Substitutions in a minibinder against a SnoaL-like domain

The binder covered a mixed surface on its target, a SnoaL-like domain-containing protein from Pseudomonadota. Leucine, methionine and phenylalanine side chains formed a hydrophobic patch, bordered by the glutamines at the end of a helix and by loops carrying aspartate and asparagine. All structures and binding effects described here were predicted by computation, not measured in a laboratory.

Target sequence: MEHSEIWEQYVQSWKAETAEEKRALFKQCMTEDTVYTDPLTQTKGWDALIQYMLEFHQQIDGGHFVTTYFLSHHNKSMAKWNMCNRNGDVLGEGVSFGEYDHNGKLKAETGFFELPDQEG

Starting binder sequence: DLEEALQEAMERAAEDLDEESLEEFRESLQKLSKAVYKEGDEEEKKEVYQLIFYAFQMFVILKKKLERRERRRRRRR

Computed backbone of the complex, before any changes:
Amino acid sequence: MEHSEIWEQYVQSWKAETAEEKRALFKQCMTEDTVYTDPLTQTKGWDALIQYMLEFHQQIDGGHFVTTYFLSHHNKSMAKWNMCNRNGDVLGEGVSFGEYDHNGKLKAETGFFELPDQEG
Amino acid sequence: DLEEALQEAMERAAEDLDEESLEEFRESLQKLSKAVYKEGDEEEKKEVYQLIFYAFQMFVILKKKLERRERRRRRRR
Repeated sequence: MEHSEIWEQYVQSWKAETAEEKRALFKQCMTEDTVYTDPLTQTKGWDALIQYMLEFHQQIDGGHFVTTYFLSHHNKSMAKWNMCNRNGDVLGEGVSFGEYDHNGKLKAETGFFELPDQEG
Repeated sequence: DLEEALQEAMERAAEDLDEESLEEFRESLQKLSKAVYKEGDEEEKKEVYQLIFYAFQMFVILKKKLERRERRRRRRR
């Protein structure tokens, strides 16, 4: 399976509403000890990541991500994305990097986006 | 209205952080997030989207801060 296809399964796991649906996608796309990192948090393993994803949904109704650009080489990938609400309105954007194991599954996911500072 | 409520709840959670103020913040953010689908001009909508993204980030920051305080209390005893 191509890295882009694995990345999209991971992206779909953010959109999936239940822990069970997210876990089913994780079985296809990431290692059990995967490490997720962004400017706000770092998690290890499926349970912690699912908890963070569920919190995201509690705050952003129908929240999900749309990949707008993707490149990969060797065991690494880069994706640009938009964060969207249920209606598809773009709430924000960022960049994420993936690292893949020898079976092509994600073992690390690292997101970058600007942190809050003084707003107007 | 909903924007003002969110900003007030966020400020209260930042100033007087506990489970209650954080939950009020969470609820206010969820309400605005659901209401953003309503009619409005494009410029007003963009400002609301930016506020929602900012507030989500602040919520995660404050939640982590509260969790760290709880862990420190347990370690002291």

The 77-residue binder used mainly two helices. Helix 2 ran along target Gln58 to Asp61, while helix 3 lay across target Leu40, Met83, Leu91, Phe113 and Pro116 and also reached Glu55 and Gln59. Each variant was made from the template, meaning the best design up to that point.

Variant 1. Gln30Tyr/Phe53Arg was predicted to be advantageous. In binder helix 2, Gln30 had hydrogen-bonded to the backbone of target Gln58, whereas the tyrosine lay against Gln59 and Asp61 and hydrogen-bonded to the latter. In helix 3, Phe53 had covered target Met83, Gly92 and Phe113, whereas the arginine rested only on Leu91. The tyrosine's contacts may have outweighed the lost hydrophobic packing, although this variant alone could not separate the effects. Both substitutions entered the template.

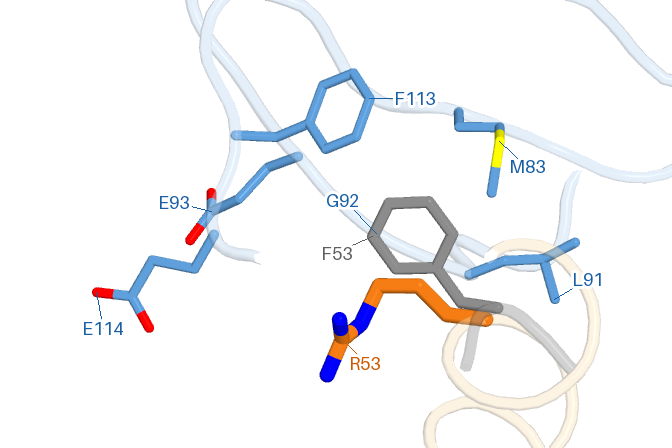
Phe53Arg, with the old side chain in gray, the new one in orange and target residues, including Met83, Leu91 and Phe113, in blue. Throughout, dashed lines are the polar contacts of just the one model drawn; the discussion ignores those that don't recur across predictions.

Variant 2. Predicted affinity decreased sharply with Leu29Pro. The proline still touched target Gln59, as the leucine had, but binder Tyr30 lost its hydrogen bond to target Asp61, and binder Ser33 lost one to the backbone of target Gln59. Proline lacks the amide hydrogen that a helix uses, so it may have distorted helix 2. The template was kept.

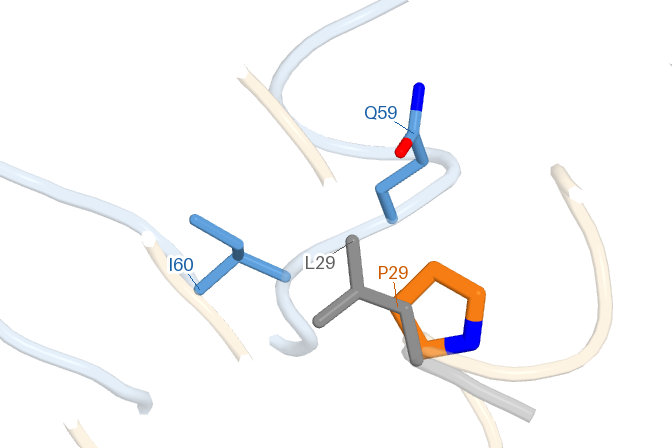
Leu29Pro beside target Gln59 and Ile60.

Variant 3. Arg53Phe increased predicted affinity. Where the arginine had reached only target Leu91, the restored ring also contacted Met83, Gly92 and Phe113, suggesting that this nonpolar patch suited an aromatic ring better than a charged group. This variant became the template. It differed from the starting design only by Gln30Tyr, which isolated the tyrosine as a source of predicted gain.

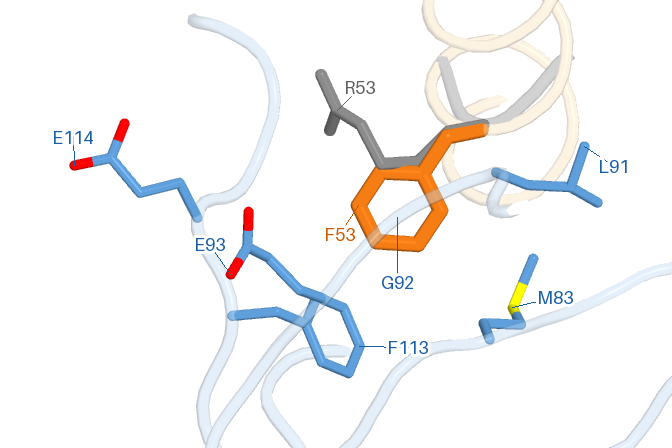
Arg53Phe among target Met83, Leu91, Gly92 and Phe113.

Variant 4. The pair Leu29Gln/Phe59Tyr was predicted to be damaging. Binder Leu29 had touched target Gln59 and Ile60, and the glutamine kept only the first contact. In helix 3, the new tyrosine retained the phenylalanine's contact with target Gln59 and added Glu55. Losing nonpolar packing against target Ile60 was a plausible cause, though either substitution could have contributed. Neither was retained.

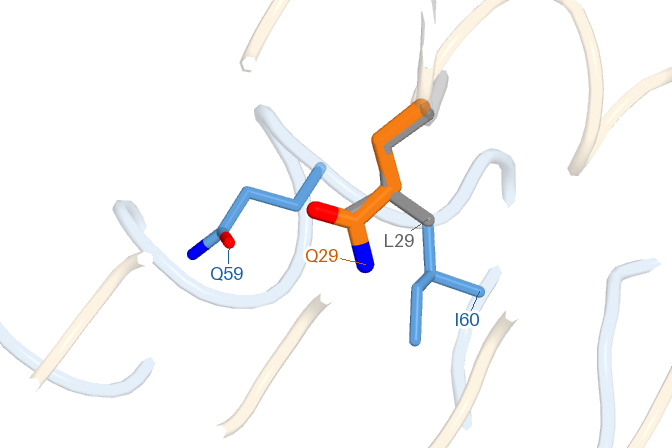
Leu29Gln next to target Gln59 and Ile60.

Variant 5. With Tyr49Ser/Phe59Tyr, predicted affinity was about unchanged. Tyr49, in binder helix 3, had hydrogen-bonded to target Asp89 and leaned on Asp89 and Leu91. The serine still touched Leu91 and bonded to the backbone of target Val90, so one polar contact may have replaced another. Either ring at binder position 59 met target Gln59. The template stayed as it was.

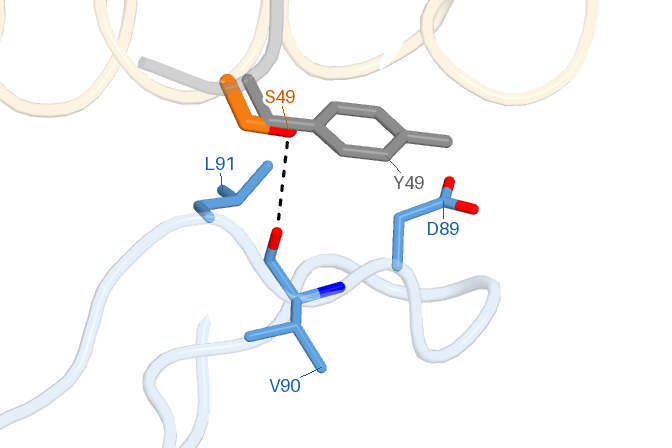
Tyr49Ser with target Asp89, Val90 and Leu91.

Variant 6. Gln57Pro was predicted to be tolerated. The glutamine in helix 3 had contacted target Leu40, Phe113 and Pro116, and the proline exchanged Phe113 for Leu115. Binder Phe53 also lost touch with target Phe113. The nonpolar proline ring may have suited these neighbors well enough to offset its usual cost in a helix. It was not adopted.

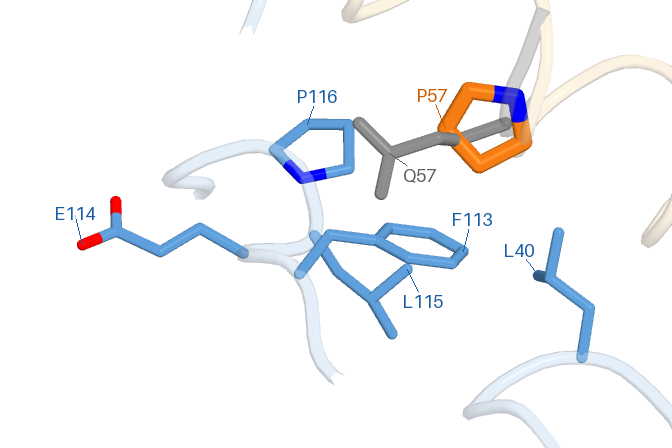
Gln57Pro near target Leu40, Phe113, Leu115 and Pro116.

Variant 7. Ser33Gly/Ile61Gly was predicted to be severely damaging, and the binder could not be placed reliably on the target. In the template, binder Ser33 had sat against target Ile60 and hydrogen-bonded with Asp61 and Asn85, while binder Ile61 touched target Leu40. The glycines removed both side chains and probably loosened both helices, but their separate effects were unknown. The variant was dropped.

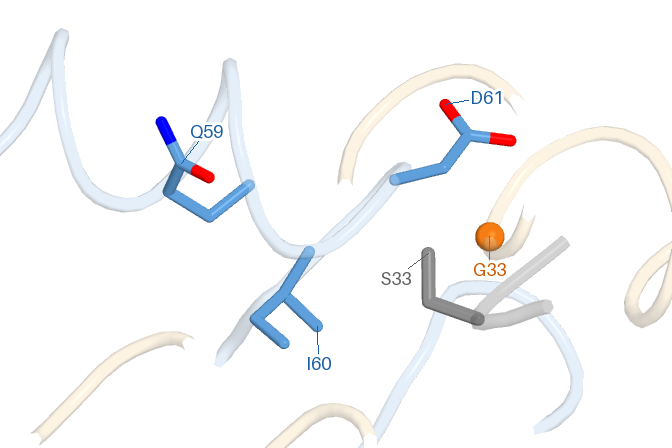
Ser33Gly beside target Gln59, Ile60 and Asp61.

Variant 8. Phe56Met/Ile61Leu left predicted affinity much the same. Binder Phe56, in helix 3, had contacted the target's Leu40, Phe56, Gln59 and Met83. The methionine kept target Phe56 and Met83 and picked up Ile60, while the leucine took over the isoleucine's contact with target Leu40. Both replacements were hydrophobic, which probably preserved enough packing. The template was unchanged.

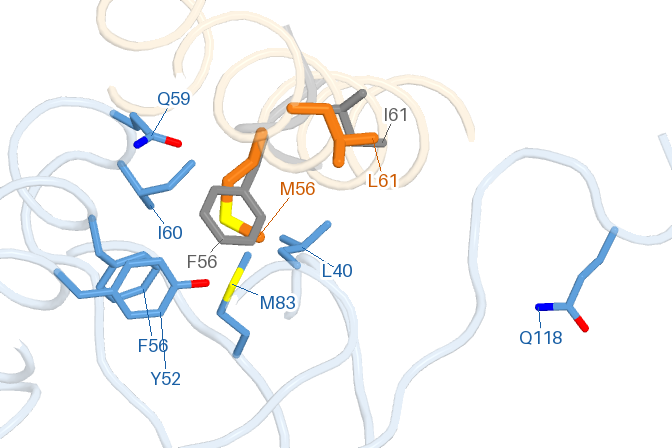
Phe56Met/Ile61Leu with target residues including Leu40, Phe56, Ile60 and Met83.

Variant 9. Ala55Gly was predicted to be neutral. Neither residue at this helix 3 position made a lasting contact with the target, so removing the methyl group apparently cost the interface little. The template kept its alanine.

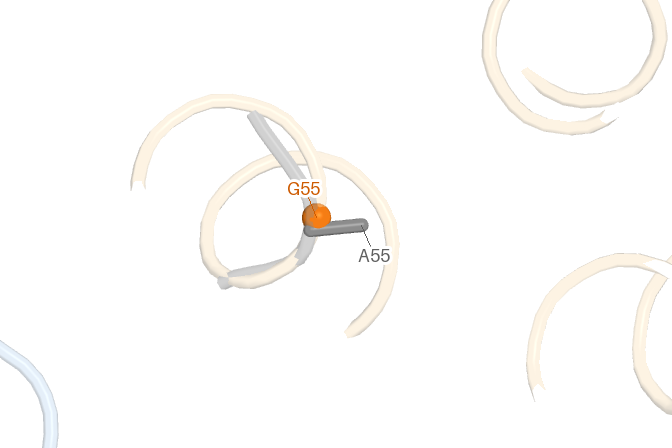
Ala55Gly, with no target residue near enough to be drawn.

Variant 10. A large decrease in predicted affinity followed Ser33Trp/Val36His, and no dependable bound arrangement emerged. Binder Ser33 had fitted against target Ile60 and the Asp61 backbone, whereas Val36, in a binder loop, had only grazed target Asn87. Tryptophan may have been too bulky for the serine's place, although a cost from the histidine could not be excluded. Both were discarded.

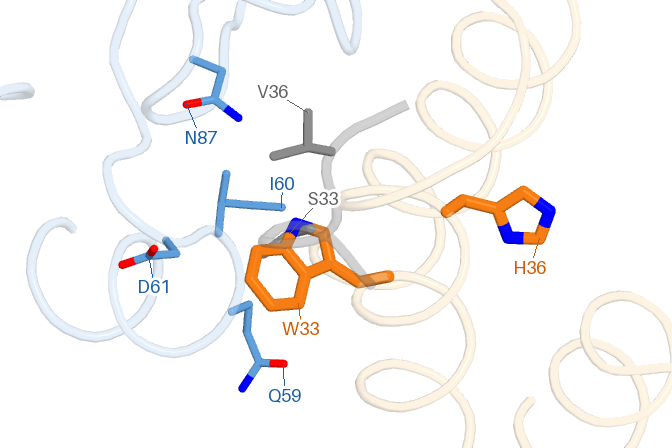
Ser33Trp/Val36His near target Gln59, Ile60, Asp61 and Asn87.

Variant 11. On its own, Phe59Tyr was predicted to be tolerated. Both rings lay against target Gln59, and the hydroxyl added no contact. This pointed to Leu29Gln as the likelier cause of the decrease in variant 4. The template retained phenylalanine.

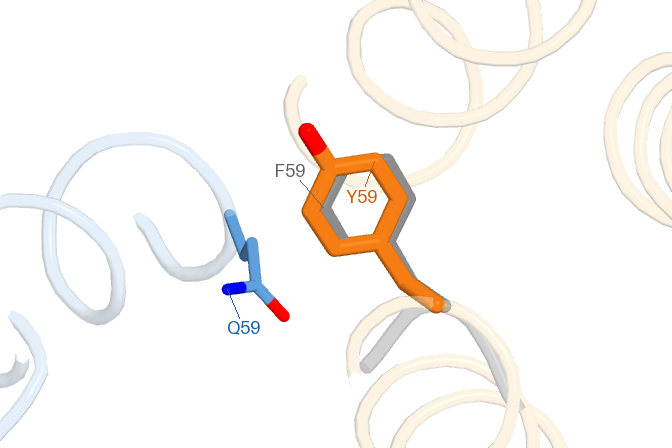
Phe59Tyr beside target Gln59.

Variant 12. Phe59Leu decreased predicted affinity greatly. The phenylalanine had rested on target Gln59, but with leucine the model gave no trustworthy complex. Since tyrosine had been accepted, the position seemed to need a broad aromatic face, although that contact alone hardly explained the size of the loss. The leucine was not kept.

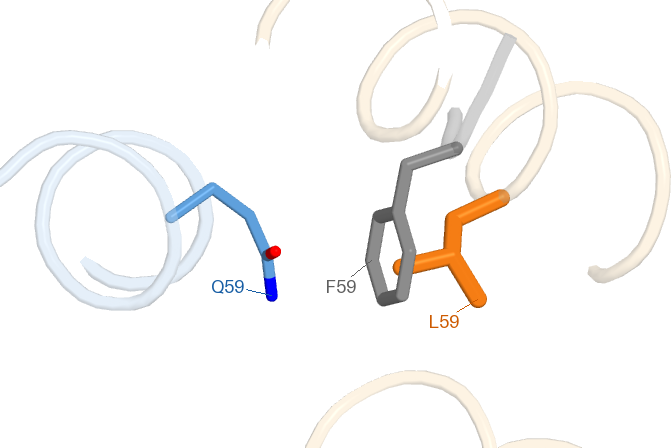
Phe59Leu beside target Gln59.

Variant 13. Lys34Met/Ile52Leu was predicted to be damaging. The methionine in helix 2 still touched target Asp61, and the leucine in helix 3 still touched target Leu91, but binder Tyr30 lost its backbone hydrogen bond with target Gln59. Either removing a positive charge beside the aspartate or altering the branching at binder position 52 could have been responsible. The template stood.

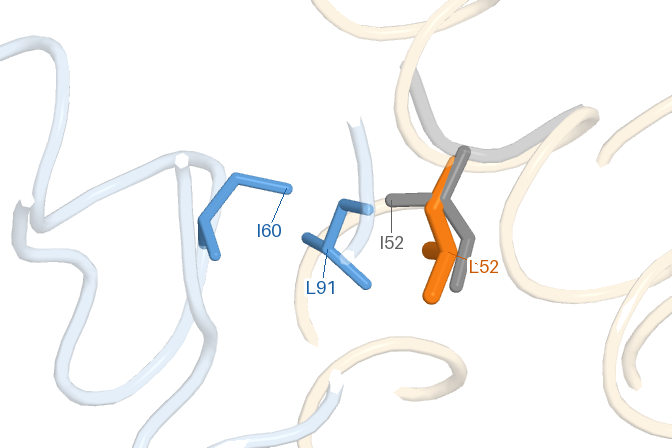
Ile52Leu with target Ile60 and Leu91.

Variant 14. Predicted affinity held steady with Met58Glu. The methionine in helix 3 had only brushed target Pro116 and Gln118, and the glutamate made no persistent contact, consistent with a peripheral position where a charge could stay solvated. It was not carried forward.

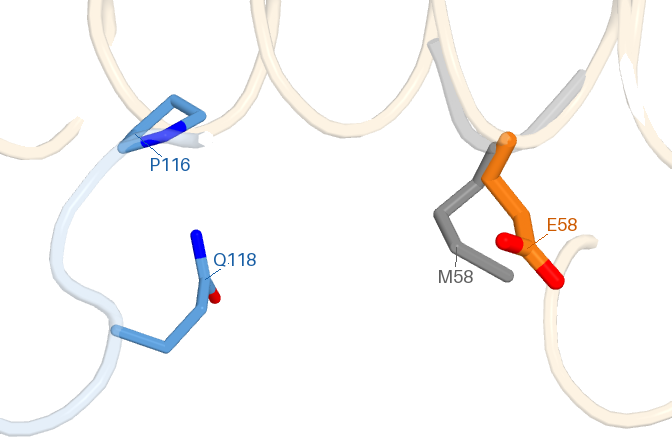
Met58Glu near target Pro116 and Gln118.

Variant 15. Ile52Tyr was predicted to be strongly damaging. The isoleucine had contacted only target Leu91, while the tyrosine also reached Ile60 and Met83 and hydrogen-bonded to the Gln59 backbone. However, binder Leu29 lost contact with target Ile60, binder Phe53 lost target Leu91, and binder Tyr49 lost its hydrogen bond to target Asp89. The larger ring seemed to gain its contacts by displacing its neighbors, and it was rejected.

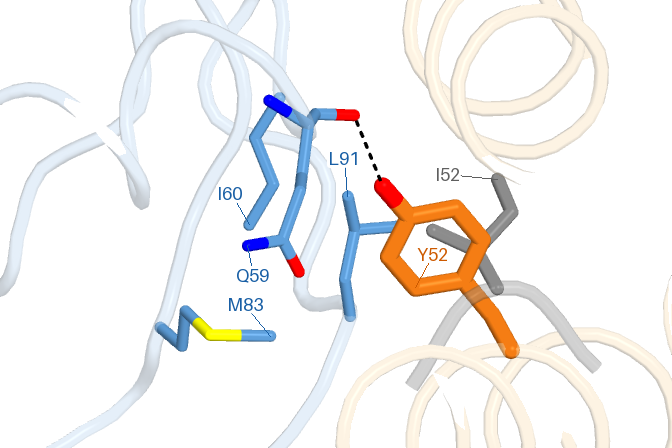
Ile52Tyr among target Gln59, Ile60, Met83 and Leu91.

Variant 16. Ile52Met was predicted to be tolerated. Like the isoleucine, the methionine lay against target Leu91, and its flexible nonpolar chain presumably fitted without crowding nearby residues. The template was not replaced.

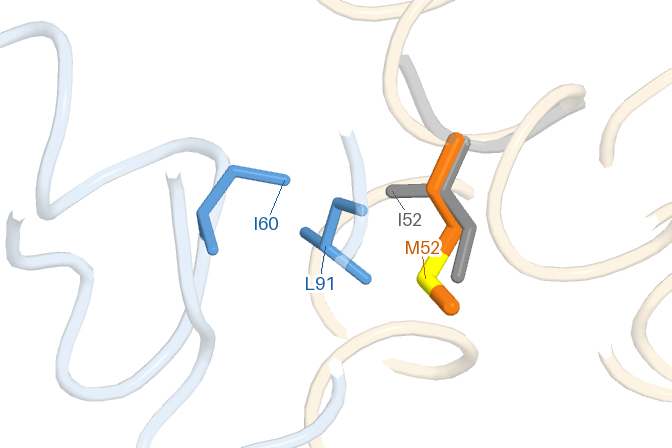
Ile52Met with target Ile60 and Leu91.

The best design overall was variant 3. Its only net substitution was Gln30Tyr, and its predicted affinity was far higher than that of the starting design.

Final binder sequence: DLEEALQEAMERAAEDLDEESLEEFRESLYKLSKAVYKEGDEEEKKEVYQLIFYAFQMFVILKKKLERRERRRRRRR

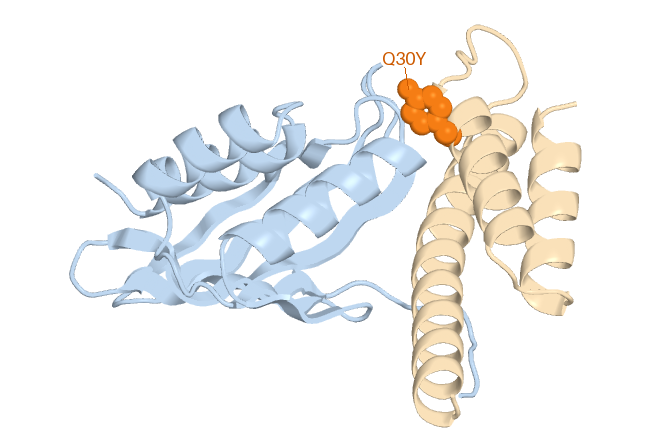
The whole final complex, with the target in pale blue, the binder in pale orange and the Gln30Tyr side chain as orange spheres.

In binder helix 2, the predictions favored tyrosine at position 30, covering target Gln59 to Asp61 and hydrogen-bonding to the aspartate. They also supported keeping nonpolar Leu29, small polar Ser33 and positively charged Lys34 facing that stretch, although most of this evidence came from paired substitutions.

In helix 3, they favored phenylalanine over arginine at position 53, against target Met83, Leu91 and Phe113. Binder position 59 did best with an aromatic ring beside target Gln59, and binder position 52 with isoleucine or methionine beside target Leu91. Binder positions 56 and 61 accepted other hydrophobic residues, and positions 49, 55, 57 and 58 accepted the changes tried. The predictions argued against proline at binder position 29, tyrosine at 52 and leucine at 59, and against the pairs Ser33Gly/Ile61Gly and Ser33Trp/Val36His. Added bulk appeared to help where it extended the interface and to hurt where it displaced existing contacts.